# Designing a minibinder against molybdenum cofactor guanylyltransferase protein B

A phenylalanine at the end of a short, partly acidic helix marked the site on the target, molybdenum cofactor guanylyltransferase protein B. All structures and binding effects described here were computed, not measured.

Target sequence: MKRKIIAFSGPSNSGKTTLITKIANKFIQEGLKILIIKHDPSDKAQFDFNGKDSFKFFQTGAEVMVLSPTRTTFFSHQQRNILESLKMIDDFDLCMVEGLKNLDLPRISVFCKKIDEDYFAFSNAIASYEKIEYKNLQWLDLNDLESICAYILKNAKNL

Starting binder: SAQELYERLERLSMRLGREIARSPNADQEHQEAVRAILVAAGRAEENNDIEELRRLERMARRYLRFVRDGNDGDGGRRRRFRFDLDSDDDDDR

The predicted pose of the binder on its target:
Amino acid sequence: MKRKIIAFSGPSNSGKTTLITKIANKFIQEGLKILIIKHDPSDKAQFDFNGKDSFKFFQTGAEVMVLSPTRTTFFSHQQRNILESLKMIDDFDLCMVEGLKNLDLPRISVFCKKIDEDYFAFSNAIASYEKIEYKNLQWLDLNDLESICAYILKNAKNL
Amino acid sequence: SAQELYERLERLSMRLGREIARSPNADQEHQEAVRAILVAAGRAEENNDIEELRRLERMARRYLRFVRDGNDGDGGRRRRFRFDLDSDDDDDR
């Protein structure tokens, strides 16, 4: 499996992050390289603190890269779309995208509570505890992570 | 702004998706059309194409009315909606 992509949607507190995290943990334990892209339209993500050298460097307008023994952190002022982002990081087996409903990707909408029909037209599958039957939508049981992972391996789009 | 127009169109597209989901004559072509509108809107926003975003919004509003009329009317006669992403000079409503 090389360079495949699939997307996830759902309202706030729908369980998207929890499910994506469980899937990523399972696939990483199986030896897959996983990339996660999260849409942050309200610009709320915070990863650095005032007073750190990296924060001071970033405030100058410079691009900043921090090289640590176990990880690399990159801080960028540039807005990038998904295609530009995938050119930067291309060493992965599976990319999971949270949001970005305007992308033409296979999409799992996640509902740990009430199912929201607003998402049906943008979904190829619905992950929920309650079984649904609707034309052209695959139901995925939130209690059955193995089945969800199998669906992803079969239906993720080749890049 | 293109971002504001896109966000409005996204909300309209989700509303349209809901109405299609409730249609007694659910149609794969209708679902594909809603996705196509949002994909086109994303491209238009990325290109800062205000005119295209407004055209797509007019098309989506027309389509929503068409779907709603089918949901509220009798189900005895199937109606078709011509979906045209390439050119559309329909009047605003």
């Amino acid at each position: 499996m090389k360079r495949k992509i699939i997307a996830f949607s759902g309202p706030s507190n729908s369980g998207k992050t929890t499910l994506i995290t469980k899937i990523a943990n399972k696939f990483i334990q199986e030896g897959l390289k996983i990339l996660i892209i999260k849409h942050d339209p309200s610009d709320k993500a915070q990863f650095d603190f005032n007073g750190k050298d990296s924060f001071k460097f970033f405030q100058t307008g410079a691009e900043v890269m921090v090289l640590s023994p176990t990880r690399t952190t990159f801080f960028s002022h540039q807005q990038r779309n998904i295609l530009e982002s995938l050119k930067m990081i291309d060493d992965f087996d599976l990319c999971m995208v949270e949001g970005l409903k305007n992308l033409d990707l296979p999409r799992i909408s996640v509902f740990c509570k009430k199912i929201d029909e607003d998402y049906f037209a943008f979904s190829n599958a619905i992950a929920s505890y309650e079984k649904i039957e609707y034309k052209n939508l695959q139901w995925l049981d939130l209690n059955d992570l193995e089945s969800i992972c199998a669906y992803i391996l079969k239906n993720a789009k080749n890049l | 702004s293109a971002q504001e127009l896109y966000e409005r169109l996204e909300r309209l597209s989700m509303r349209l998706g809901r109405e299609i989901a409730r249609s007694p004559n659910a149609d794969q072509e209708h679902q594909e059309a809603v996705r196509a509108i949002l994909v086109a809107a994303g491209r238009a926003e990325e290109n800062n194409d205000i005119e295209e975003l407004r055209r797509l919004e007019r098309m989506a509003r027309r389509y929503l009315r068409f779907v709603r009329d089918g949901n509220d009317g009798d189900g005895g006669r199937r109606r078709r909606f011509r979906f045209d992403l390439d050119s559309d000079d329909d009047d605003d409503r």

That phenylalanine, target F122, lay against the binder's first two helices, with target loops on either side. The binder had 93 residues, so positions above 100 always belong to the target.

## 1. Q31L

Taken on its own, Q31L appeared to disfavor predicted binding. On helix 2, Q31 had only grazed target A121, Y134, K135 and N136. The variant could not be placed reliably, and those faint contacts did not explain why.

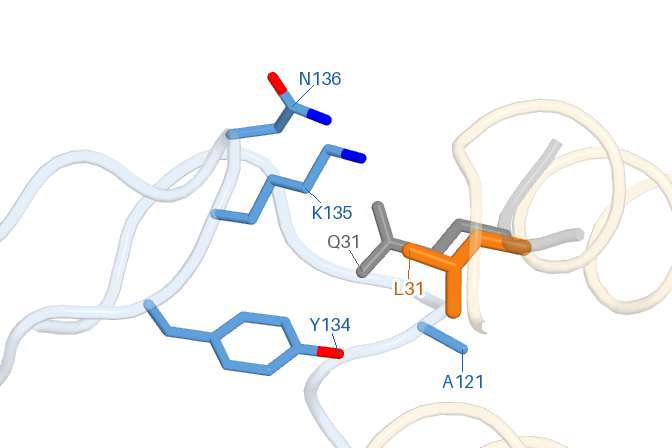
Q31L is shown with the old side chain gray, the new one orange, and target A121, Y134, K135 and N136 blue. Only one of the repeated predictions is pictured each time, with dashes for its possible hydrogen bonds; the text follows the consensus of the predictions, so the two can differ.

## 2. R18E

In terms of predicted binding, R18E made the binder far inferior to the running best. R18, on helix 1, had formed a salt bridge with target D118, and no dependable arrangement emerged for the variant. Glutamate probably replaced attraction with repulsion at this acidic patch.

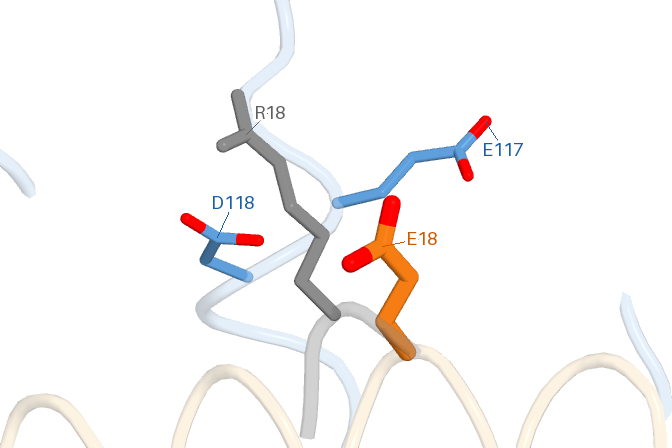
R18E is shown with target E117 and D118.

## 3. G17S

With G17S made, binding was predicted to be far better. The helix 1 glycine had scarcely reached the target. Serine hydrogen-bonded to the backbone of target E117, D118, F120 and A121 and packed against D118 and A121. Its small hydroxyl plausibly filled a gap while satisfying exposed backbone groups. The mutation was kept.

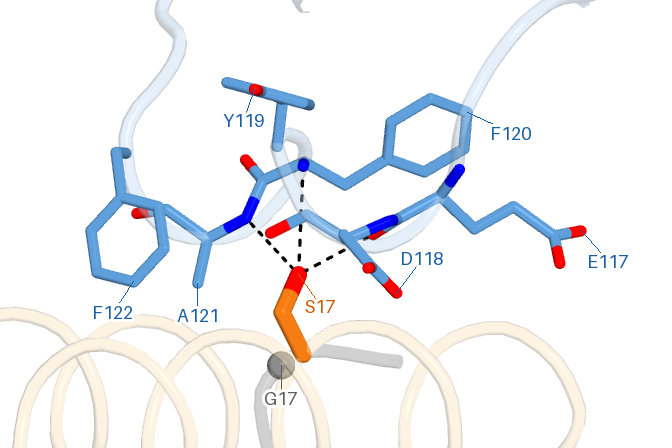
G17S is shown with target residues E117 through F122.

## 4. A21L

Applied to the running best, A21L strongly disfavored modelled binding. Leucine on helix 1 met target E117, F120 and Y134, as alanine had, but binder R18 lost its packing against E117 and Q28 its hydrogen bond to N136. The extra bulk may have disturbed a close fit.

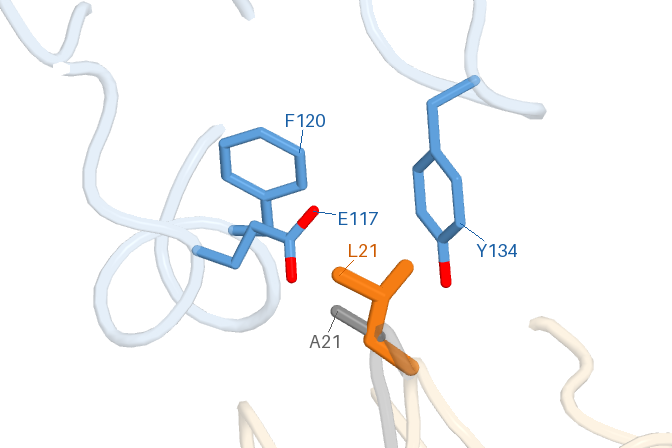
A21L is shown with target E117, F120 and Y134.

## 5. S13T, E52R and D89S

Taken together, S13T, E52R and D89S appeared binding-neutral in the prediction and were not kept. Threonine on helix 1 rested against target F122 just as serine had. Position 52 on helix 3 and loop position 89 made no lasting target contact before or after.

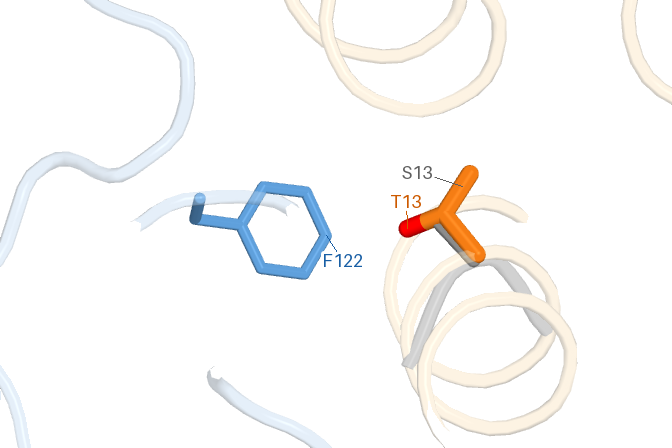
S13T is shown with target F122.

## 6. E10Q, S13L and G42T

For computed binding, E10Q, S13L and G42T left the binder far inferior to the running best. E10 had formed a salt bridge with target K101, S13 had met F122, and G42 on helix 2 had brushed N102. The variant had no trustworthy placement, perhaps through lost charge pairing, crowding or both.

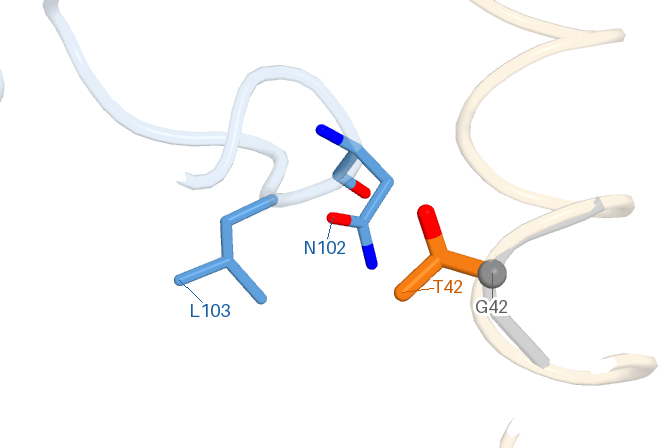
G42T is shown with target N102 and L103, with the variant overlaid on the earlier design's pose.

## 7. A26G, Q31L and V39I

Once A26G, Q31L and V39I were made, binding was expected to be better, and all three were carried forward. Loop residue G26 formed a backbone hydrogen bond to target K135, where alanine had only skimmed Y134. L31 kept glutamine's contact with A121 and traded its hydrogen bond to Y134 for packing. On helix 2, I39 settled against D104, which valine had hardly reached. Q31L had fared worse alone, so its effect may have depended on S17 or its companions, or been outweighed.

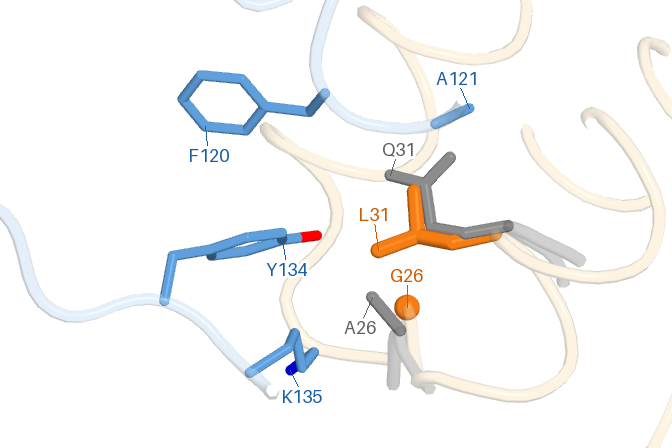
Q31L and A26G are shown with target F120, A121, Y134 and K135.

## 8. S13T, H30Q and A36R

Added to the running best, S13T, H30Q and A36R were predicted to be binding-neutral and were dropped. Position 13 still met target F122, while helix 2 positions 30 and 36 stayed uninvolved. Binder Y6 gained a hydrogen bond to N102 as G26 lost its bond to K135, possibly an even trade.

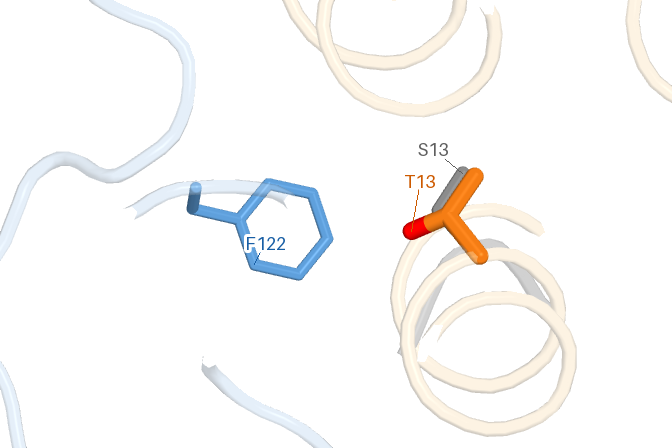
S13T is shown beside target F122.

## 9. R77D

On its own, R77D appeared neutral for computed binding and was not retained. Neither residue at this loop position engaged the target steadily, which probably made the charge reversal harmless.

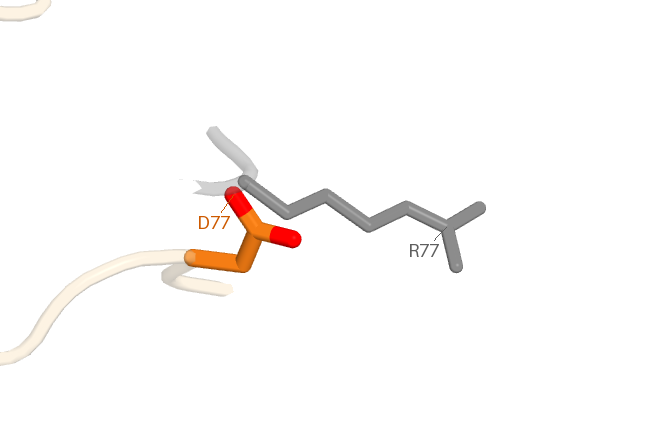
R77D is shown with no target residue near enough to draw.

## 10. I20M, A21Y and D27H

In modelled binding, I20M, A21Y and D27H made the binder inferior to the running best. Y21 kept target F120 and reached Y134 and L137, but gave up E117, while binder L31 lost A121 and Y134. Positions 20 and 27 lost faint contacts. As with A21L, bulk may have displaced neighboring interactions.

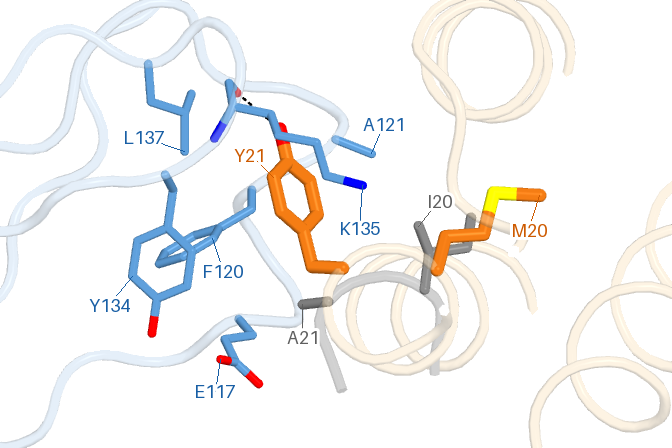
A21Y and I20M are shown with target E117, F120, A121, Y134, K135 and L137.

## 11. S13T, I50P and Y63V

With S13T, I50P and Y63V in place, predicted binding was better, and this variant became the running best. T13 preserved the contact with target F122, and neither helix 3 position engaged the target before or after. Binder Y6 gained a hydrogen bond to N102 and A21 regained Y134, while E10 and R18 lost some packing. These contacts did not clearly explain the gain, and earlier variants containing S13T had been neutral.

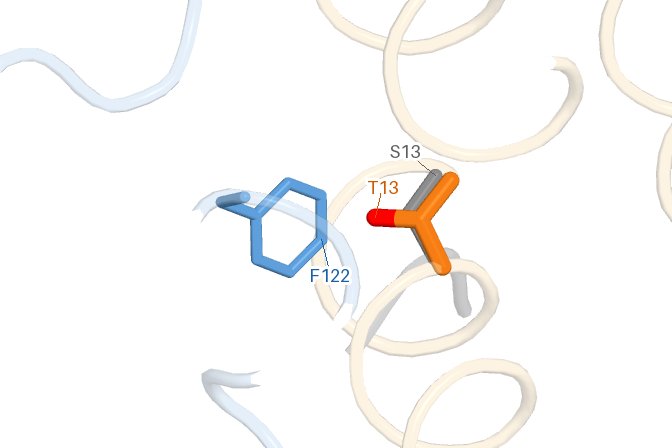
S13T is shown next to target F122.

## 12. M14L, Q28R and G42V

Applied to the running best, M14L, Q28R and G42V strongly disfavored predicted binding. On helix 1, M14 had spanned target K101, D118, Y119 and F122, whereas leucine reached only K101 and F122. R28 still met N136, and V42 pressed on N102. The binder shifted, and T13 left F122. Lost methionine reach or added bulk at 42 could have been responsible.

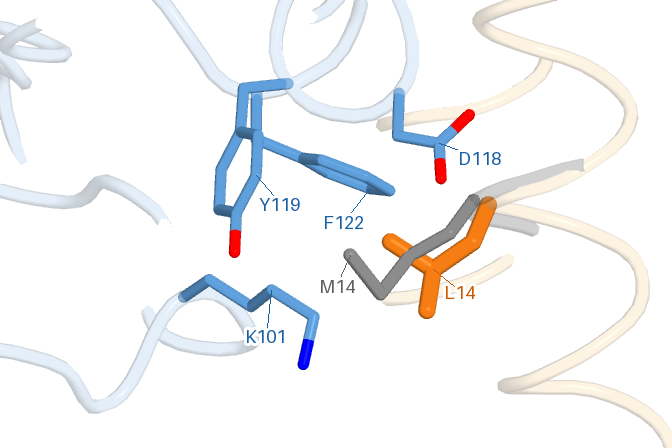
M14L is shown with target K101, D118, Y119 and F122.

## 13. Y6Q, L31Y and G42L

As a group, Y6Q, L31Y and G42L appeared to disfavor computed binding heavily. Y6 on helix 1 had packed and hydrogen-bonded with target N102, which G42 grazed, and L31 had lain against A121, Y134 and K135. No reliable complex emerged, possibly because positions 31 and 42 lacked room.

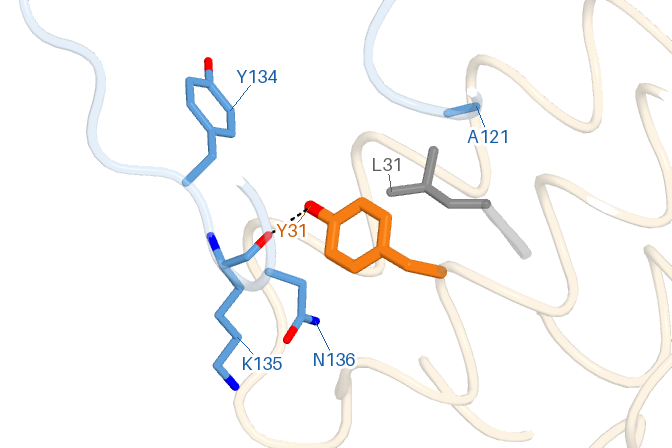
L31Y is shown with target A121, Y134, K135 and N136.

## 14. A36R

In terms of expected binding, A36R left the binder on par with the running best and was not adopted. Neither side chain held a target contact, suggesting that this helix 2 position faced away from the site.

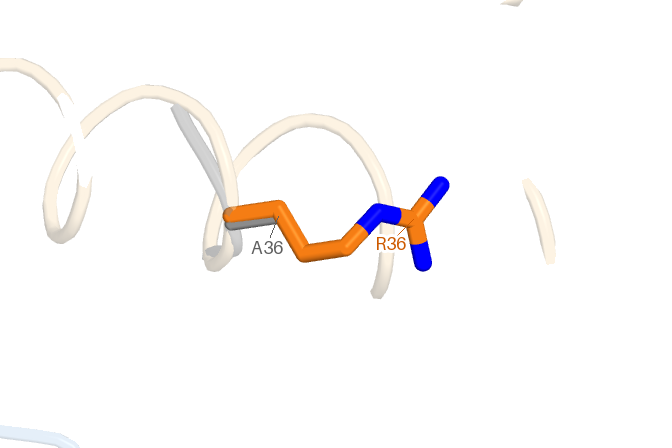
A36R is shown with no target residue within drawing range.

## 15. Y6E

After Y6E, binding was predicted to be comparable, so tyrosine stayed. Glutamate kept the hydrogen bond to target N102 but lost the ring's packing. Binder E10 and R18 regained packing against K101 and D118, respectively, which may have compensated.

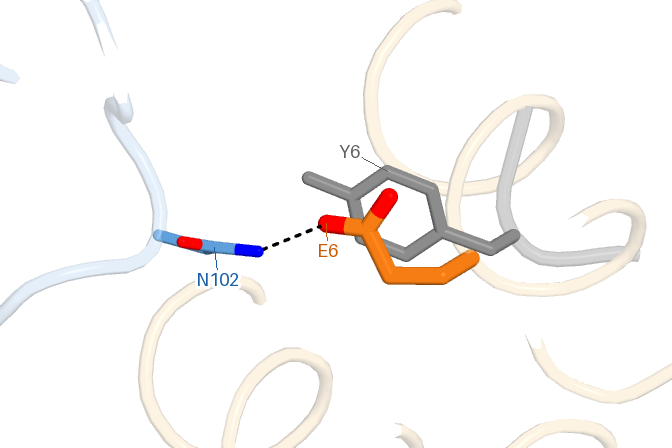
Y6E is shown with target N102.

## 16. R18I, Q28M and V34L

Introduced into the running best, R18I, Q28M and V34L sharply disfavored modelled binding. R18 had paired with target D118, while on helix 2, Q28 had touched N136 and V34 had met A121 and F122. The variant's placement was uncertain. Losing the salt bridge was a plausible cause, given R18E, but was not isolated here.

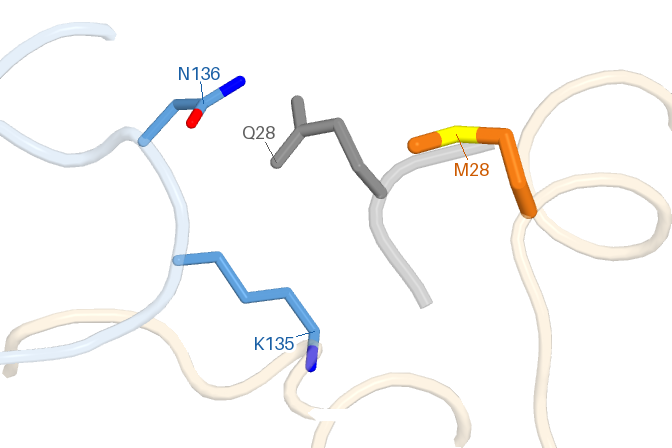
Q28M is shown with target K135 and N136, with the variant overlaid on the earlier design's pose.

## 17. L31F, R35K and G42P

Taken together, L31F, R35K and G42P appeared to disfavor predicted binding greatly. Despite the nearby positive charge of target R107, binder R35 on helix 2 had hydrogen-bonded to N124 and the backbone of L105 and F122. Lysine, lacking arginine's branched donor group, made only glancing contacts. F31 exchanged K135 for F120, P42 pressed on N102, and binder V34 lost F122. Lost hydrogen bonds, crowding or helix distortion by proline could each have contributed.

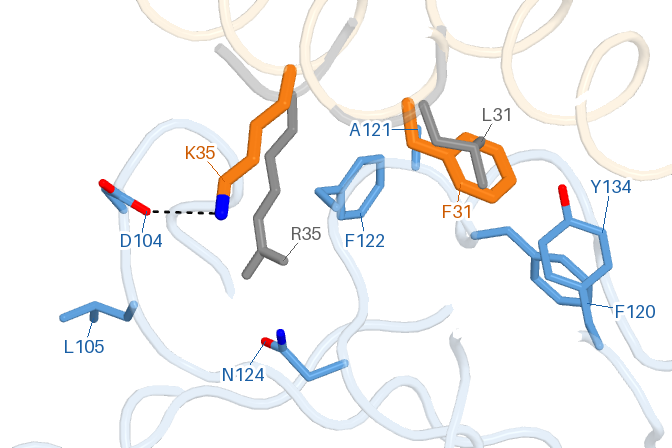
R35K and L31F are shown with target D104, L105, F120, A121, F122, N124 and Y134.

## What the predictions favored

Variant 11 was the overall best and was predicted to bind far better than the start. It carried S13T, G17S, A26G, Q31L, V39I, I50P and Y63V.

Final binder: SAQELYERLERLTMRLSREIARSPNGDQEHLEAVRAILIAAGRAEENNDPEELRRLERMARRVLRFVRDGNDGDGGRRRRFRFDLDSDDDDDR

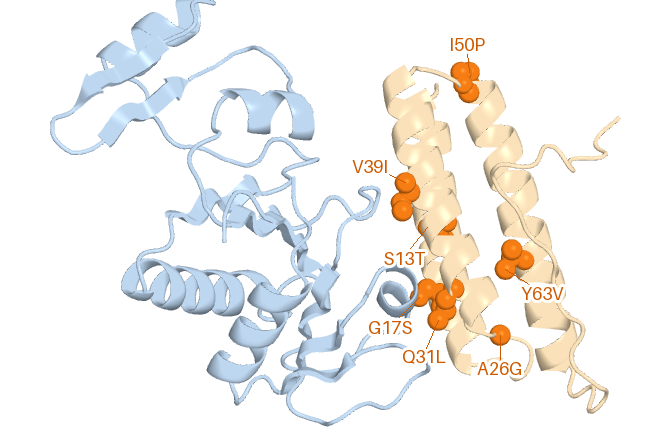
The final complex is shown with the target pale blue, the binder pale orange, and side chains differing from the start as orange spheres.

The predictions most clearly favored three features of binder helix 1: serine at 17 to bond with the target backbone, arginine at 18 facing acidic D118, and a small residue at 21. Binder M14, V34 and L38 supplied nonpolar packing around target F122, flanked by salt bridges from E10 to K101 and R22 to E117. Support for flexible methionine at 14, leucine at 31 and hydrogen-bonding arginine at 35 came only from combined mutations. Position 6 accepted tyrosine or glutamate, and position 13 serine or threonine.

The predictions argued against negative charge at 18 and bulk at 21. Aromatic residues at 31 and replacements for G42 also looked worth avoiding, although they were only tried alongside other mutations.